# Tuning a nanobody against a bacterial GIY-YIG nuclease family protein

The target was a bacterial protein of the GIY-YIG nuclease family, possibly a single domain of it. The nanobody was modelled against one of its β-strands and the neighbouring helices and loops.

Target sequence: MFYVYIIKSEVSDEIYTGYTADLQKRLKDHNYGKSRHSNKFRPWKLIMYCAFENKEKAREFERYLKTGSGIAFARKHLL

Starting nanobody: DVQLVESGGGLVQAGGSLRVSCAASGRTFSDYTMGWFRQAPGKEREFVAAIEAPLGRTYYADSVKGRFTISRDSAKNTVYLQMNSLKPEDTAVYYCAAGIVMGVNGKLVSFKPNYWGQGTQVTVSS

The two are predicted to dock like this:
Amino acid sequence: MFYVYIIKSEVSDEIYTGYTADLQKRLKDHNYGKSRHSNKFRPWKLIMYCAFENKEKAREFERYLKTGSGIAFARKHLL
Amino acid sequence: DVQLVESGGGLVQAGGSLRVSCAASGRTFSDYTMGWFRQAPGKEREFVAAIEAPLGRTYYADSVKGRFTISRDSAKNTVYLQMNSLKPEDTAVYYCAAGIVMGVNGKLVSFKPNYWGQGTQVTVSS
């Protein structure tokens, strides 16, 4: 099972879109892991996830959400 | 490639309790969100409860909140529905379901069952 997700900083307007096979572990890594890029925006809140059986469809959806159109969609309808 | 087999249905008096079980076969059990639906005669199948695969959170229809508890035993590939304080209105065929989900803002906004069990009859007498 593959997950595409959006997280939002609770202390800023920053969002991050990601892809993972293990959503629980990935969310822990964003809030408690050693990632330098996410530390200043902690804590992160899960806004959306979508499950996919097909890895390529999940990657396509992740790519869409990282485009200008995908970001606009997410900010208008999910945030 | 996934088979779901419900068991534990039966006749129970109003106010009583019953536990139904769903045994799943195949590796896809741990990957799918598992849930229960029910169908009373002449009515559409309705959502009862789910336990989501990615985060293990539980979700309930308003009509059963506080009375029903869903749980899973991953070692046995089994999902349980503990039904307490049963009412005649709970009389239905209870179906186990497995599928994929979408969550938004802490809510399960889509549960699309890919697999269904045969159902188990639960009858609550007054």

All structures and outcomes here were computed, and none was confirmed by experiment. Numbering is sequential along each chain rather than by an antibody scheme.

Initially, CDR3 made backbone hydrogen bonds with target Ile47, Tyr49 and Ala51. CDR2 lay against target Leu23, Gln24 and Tyr49, and CDR1 against target Met1 and Glu53. Each round made substitutions in the best nanobody so far, called the reference.

## Round 1: p.Asp31Met and p.Met102Tyr

Together, p.Asp31Met in CDR1 and p.Met102Tyr in CDR3 yielded a much looser predicted binder. Asp31 had rested on target Met1, and Met102 on target Met48 and Cys50. The variant could not be placed reliably, so neither substitution could be singled out.

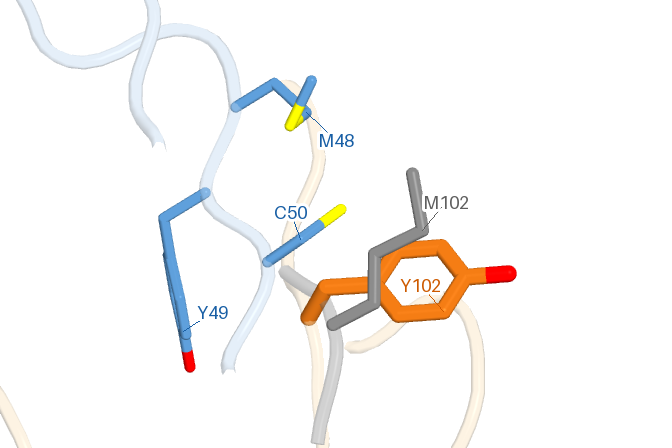
Position 102 in p.Met102Tyr, with the old side chain gray, the new one orange, and target Met48, Tyr49 and Cys50 blue. The close-ups each come from a single predicted structure, whose polar contacts are dashed; the text follows the consensus of the predictions, so the two can differ.

## Round 2: p.Asp31Glu

Carrying p.Asp31Glu, the modelled complex appeared about as stable as the reference. The longer acid only grazed target Met1, suggesting that the aspartate's packing there mattered little. Asp31 stayed.

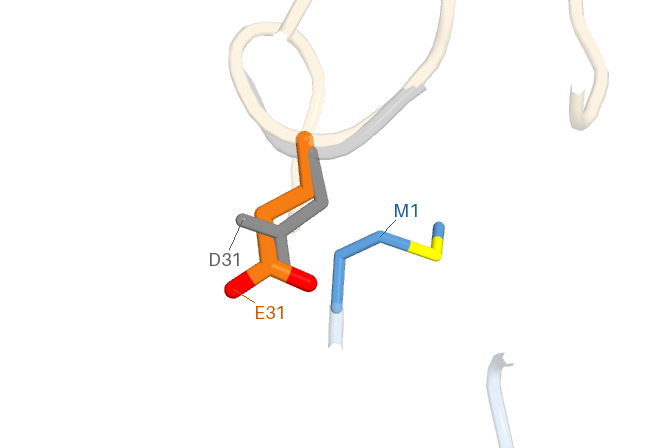
The p.Asp31Glu substitution beside target Met1.

## Round 3: p.Met102Ile

The p.Met102Ile substitution was worth a look, because it impaired predicted binding. Isoleucine kept the contact with target Cys50 but lost Met48. Though also hydrophobic, it is shorter and β-branched, and probably could not span both.

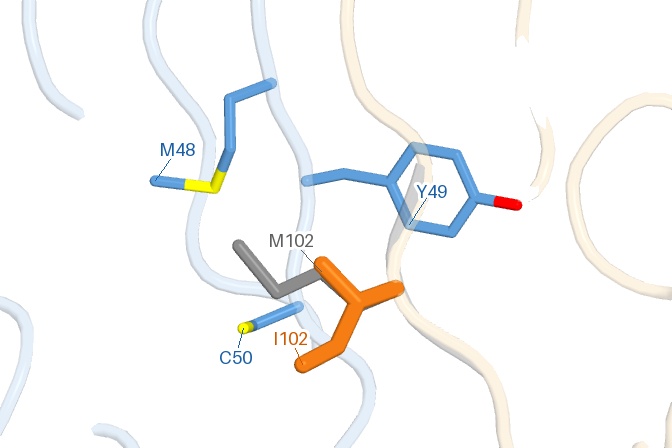
The p.Met102Ile substitution with target Met48, Tyr49 and Cys50.

## Round 4: p.Asn114Asp

With p.Asn114Asp in CDR3, the computed grip on the target loosened. Asn114 had hydrogen-bonded to target Glu53, whereas aspartate brought a second negative charge close, probably causing repulsion. Binder Ile100 also lost its contact with target Glu53, and binder Val104 with target Leu78.

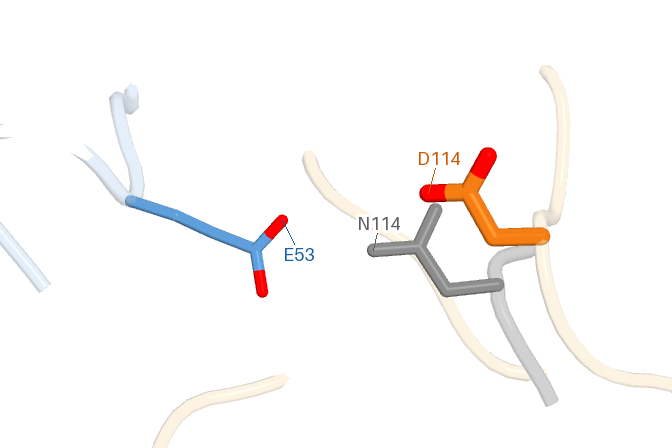
The p.Asn114Asp substitution beside target Glu53.

## Round 5: p.Gly103Met

Of the reference and the p.Gly103Met variant, the better predicted binder was the variant, by far. This CDR3 glycine had offered only a backbone hydrogen bond to target Tyr49. Methionine kept it and added packing against target Leu46 and Tyr49, apparently covering hydrophobic surface that glycine left bare. The variant became the reference.

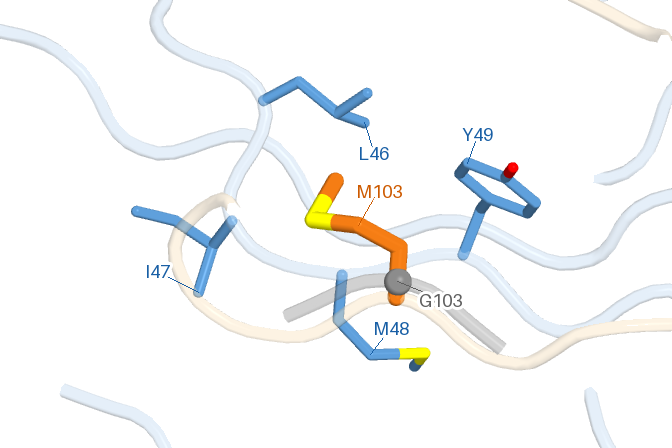
The p.Gly103Met substitution with target Leu46, Ile47, Met48 and Tyr49.

## Round 6: p.Met102Tyr and p.Asn114Glu

Applying p.Met102Tyr and p.Asn114Glu yielded a far looser predicted binder, with no dependable pose. Tyrosine may have fitted poorly against target Met48 and Cys50, and glutamate may have repelled target Glu53, the asparagine's former partner. Their effects could not be separated.

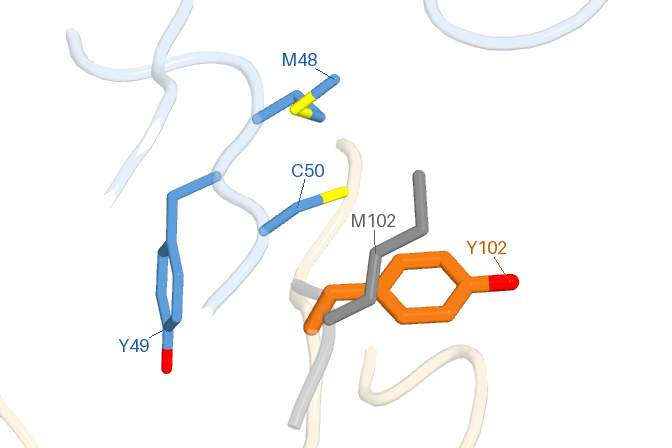
The p.Met102Tyr substitution with target Met48, Tyr49 and Cys50.

## Round 7: p.Asn114Arg

Carrying p.Asn114Arg, the modelled complex appeared more stable than the reference. The hydrogen bond to target Glu53 gave way to a salt bridge and packing against that residue. Given the loss with aspartate, charge complementarity was the likely reason. Arg114 was carried forward alongside Met103.

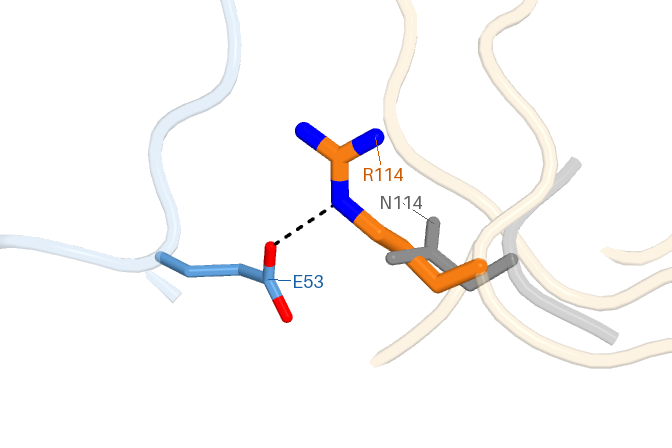
The p.Asn114Arg substitution beside target Glu53.

## Round 8: p.Arg114Phe

The p.Arg114Phe substitution deserved a look, because it weakened predicted binding. The ring still lay against target Glu53 but could form no salt bridge, suggesting that packing alone did not replace the charge. Binder Ile100 also traded its contact with target Glu53 for one with Ala51.

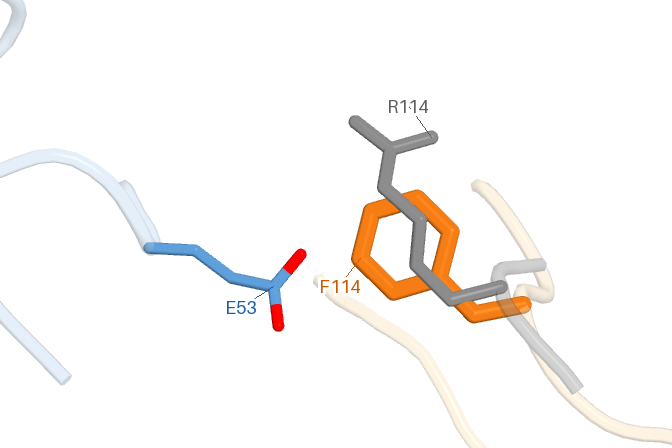
The p.Arg114Phe substitution beside target Glu53.

## Round 9: p.Val101Pro

The predicted grip of the p.Val101Pro variant loosened. This CDR3 position kept its packing on target Tyr49 and its backbone hydrogen bond with Ala51, and both it and binder Ile100 gained packing on Ala51. However, Ile100 lost target Met1, and binder Met102 lost target Met48. Proline's constrained backbone may have shifted its neighbours.

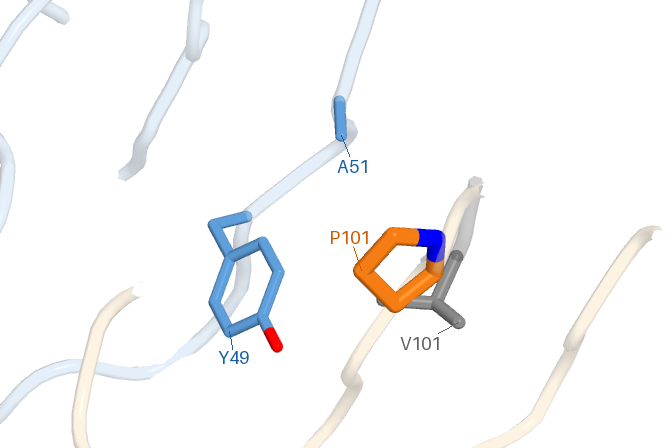
The p.Val101Pro substitution with target Tyr49 and Ala51.

## Round 10: p.Leu55Phe and p.Arg114Asn

Between the reference and the variant with p.Leu55Phe and p.Arg114Asn, the better predicted binder was the reference. In CDR2, phenylalanine kept leucine's contacts with target Leu23, Gln24 and Leu27 and added Leu46 and Tyr49. Binder Pro54 also gained a backbone hydrogen bond to target Gln24.

Asn114, however, reduced the salt bridge with target Glu53 to a hydrogen bond, and binder Ile100 moved from target Glu53 to Ala51. Undoing round 7 plausibly explained the loss, leaving phenylalanine's own effect unknown.

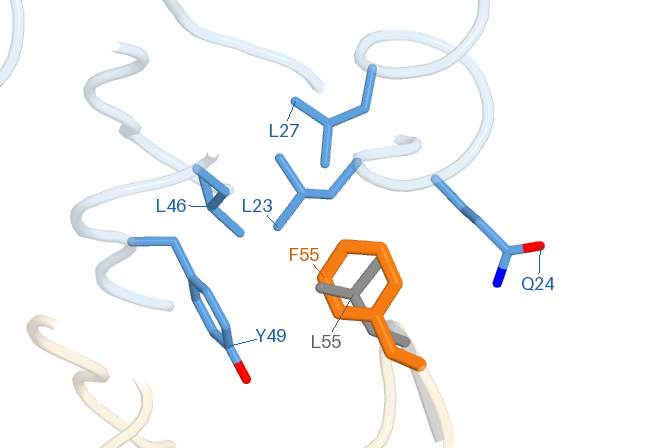
The p.Leu55Phe substitution with target Leu23, Gln24, Leu27, Leu46 and Tyr49.

## Round 11: p.Ile100Phe and p.Arg114Trp

Introducing p.Ile100Phe and p.Arg114Trp into CDR3 yielded a much looser predicted binder that could not be positioned with confidence. Ile100 had touched target Met1 and Glu53, and Arg114 had paired with that same glutamate. Two bulky rings may have crowded this corner, besides removing the positive charge.

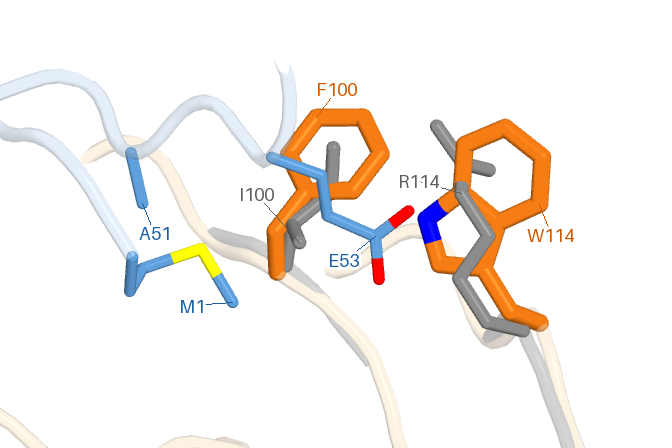
The p.Ile100Phe and p.Arg114Trp substitutions with target Met1, Ala51 and Glu53.

## Round 12: p.Met102Phe

Carrying p.Met102Phe, the modelled complex appeared less stable than the reference. Phenylalanine retained target Met48 and Cys50 and added Tyr49, so the contacts did not explain the loss. Perhaps a flexible chain fitted this surface better than a rigid ring.

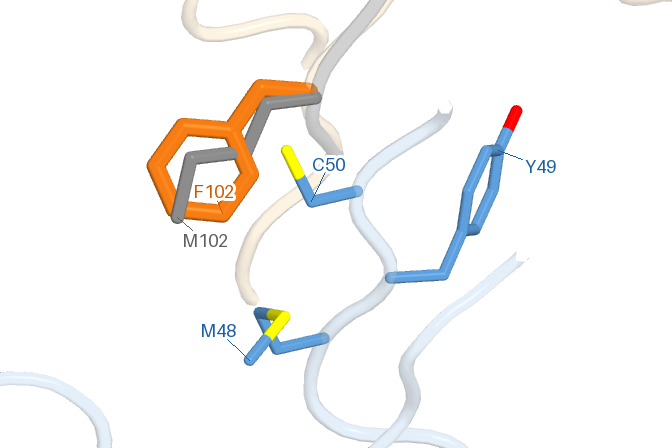
The p.Met102Phe substitution with target Met48, Tyr49 and Cys50.

## Round 13: p.Glu52Asp and p.Ile100Leu

The pairing of p.Glu52Asp and p.Ile100Leu was worth a look, because it improved predicted binding. In CDR2, the shorter acid preserved the hydrogen bond and packing with target Tyr49. Leu100 kept target Met1 and Glu53 while adding Ala51, and binder Met103 gained target Met48.

These conservative substitutions seemed to refine the fit along the strand, though neither was tested alone. Both entered the reference.

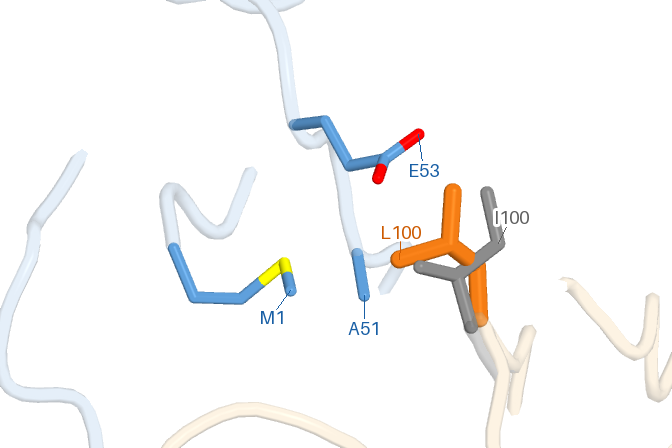
The p.Ile100Leu substitution with target Met1, Ala51 and Glu53.

## Round 14: p.Met103Leu

The computed grip of the p.Met103Leu variant loosened. Leucine kept the backbone hydrogen bond and packing with target Tyr49 but lost Leu46 and Met48, while binder Leu100 lost target Ala51. Methionine's reach probably mattered as well as its hydrophobicity.

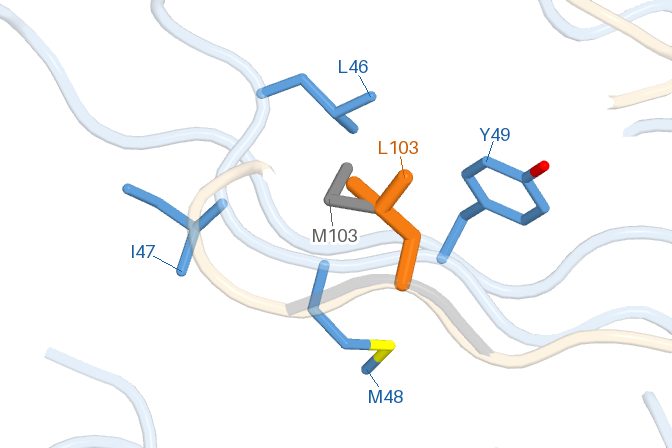
The p.Met103Leu substitution with target Leu46, Ile47, Met48 and Tyr49.

## Round 15: p.Met102Arg

Of the reference and the p.Met102Arg variant, the better predicted binder was the reference. Arginine touched target Cys50 but no longer Met48. Binder Leu100 also lost target Ala51, and binder Met103 lost target Met48. Arginine had the length, but its charged tip likely suited this nonpolar patch poorly.

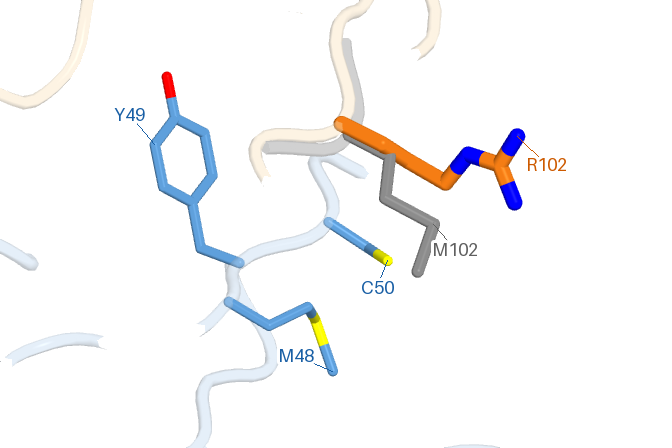
The p.Met102Arg substitution with target Met48, Tyr49 and Cys50.

## Round 16: p.Met102Asp

Applied to the reference, p.Met102Asp yielded a far looser predicted binder with no trustworthy pose. Aspartate is short and costly to strip of water, which probably made it a poor substitute for methionine against target Met48 and Cys50.

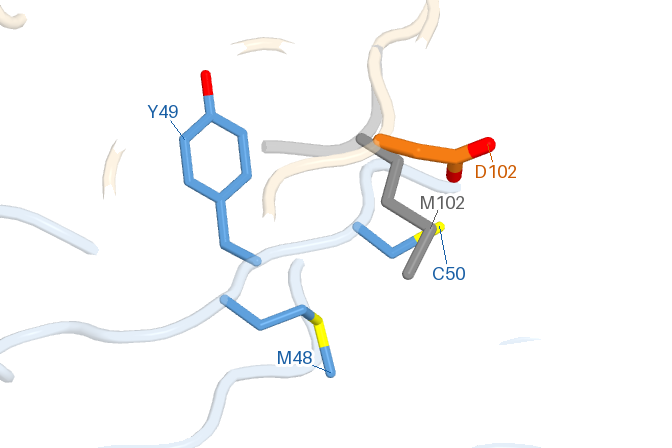
The p.Met102Asp variant laid onto the earlier design's pose, with target Met48, Tyr49 and Cys50.

## Round 17: p.Asp52Gly and p.Arg114Met

Carrying p.Asp52Gly and p.Arg114Met, the modelled complex appeared much less stable than the reference. Gly52 made no consistent contact where aspartate had held target Tyr49, and Met114 only brushed target Glu53, without a salt bridge. Binder Leu55 exchanged target Leu27 for Tyr49, and binder Met103 lost target Met48. Two polar anchors went at once, so each one's share was unclear.

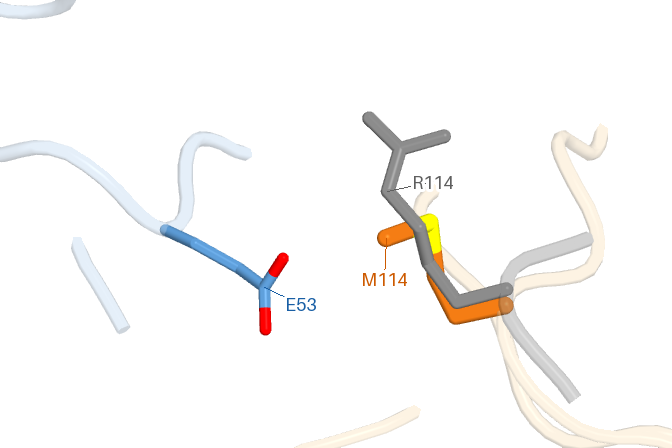
The p.Arg114Met substitution beside target Glu53.

## The resulting design

The best design came from round 13 and carried p.Glu52Asp, p.Ile100Leu, p.Gly103Met and p.Asn114Arg. It was predicted to bind far better than the start, with a confidently modelled interface.

Final nanobody: DVQLVESGGGLVQAGGSLRVSCAASGRTFSDYTMGWFRQAPGKEREFVAAIDAPLGRTYYADSVKGRFTISRDSAKNTVYLQMNSLKPEDTAVYYCAAGLVMMVNGKLVSFKPRYWGQGTQVTVSS

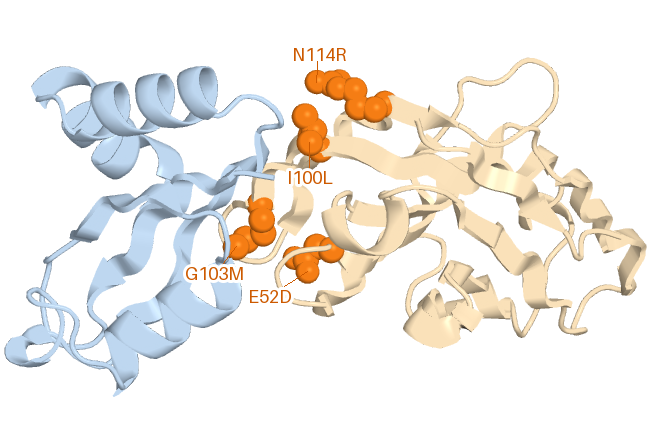
The whole final complex, with the target pale blue, the binder pale orange, and side chains that differ from the start as orange spheres.

## What this target wants from a binder

The predictions favored a CDR3 whose backbone, at positions 101, 103 and 105, hydrogen-bonded to target Ala51, Tyr49 and Ile47. Along that strand they preferred long, flexible, nonpolar side chains: binder Met102 against target Met48 and Cys50, and binder Met103 against target Leu46, Met48 and Tyr49. Binder Leu100, Val101 and Val104 extended this packing, while Pro54 and Leu55 covered the helix around target Leu23.

They also favored a positive charge at binder position 114, facing target Glu53, which binder Tyr32 hydrogen-bonded as well. The best model kept a hydrogen-bonding acid at binder position 52 for target Tyr49.

The choices to avoid, by these predictions, were branched, aromatic or charged replacements at binder position 102, glycine or leucine at 103, proline at 101, and acidic or aromatic residues at 114.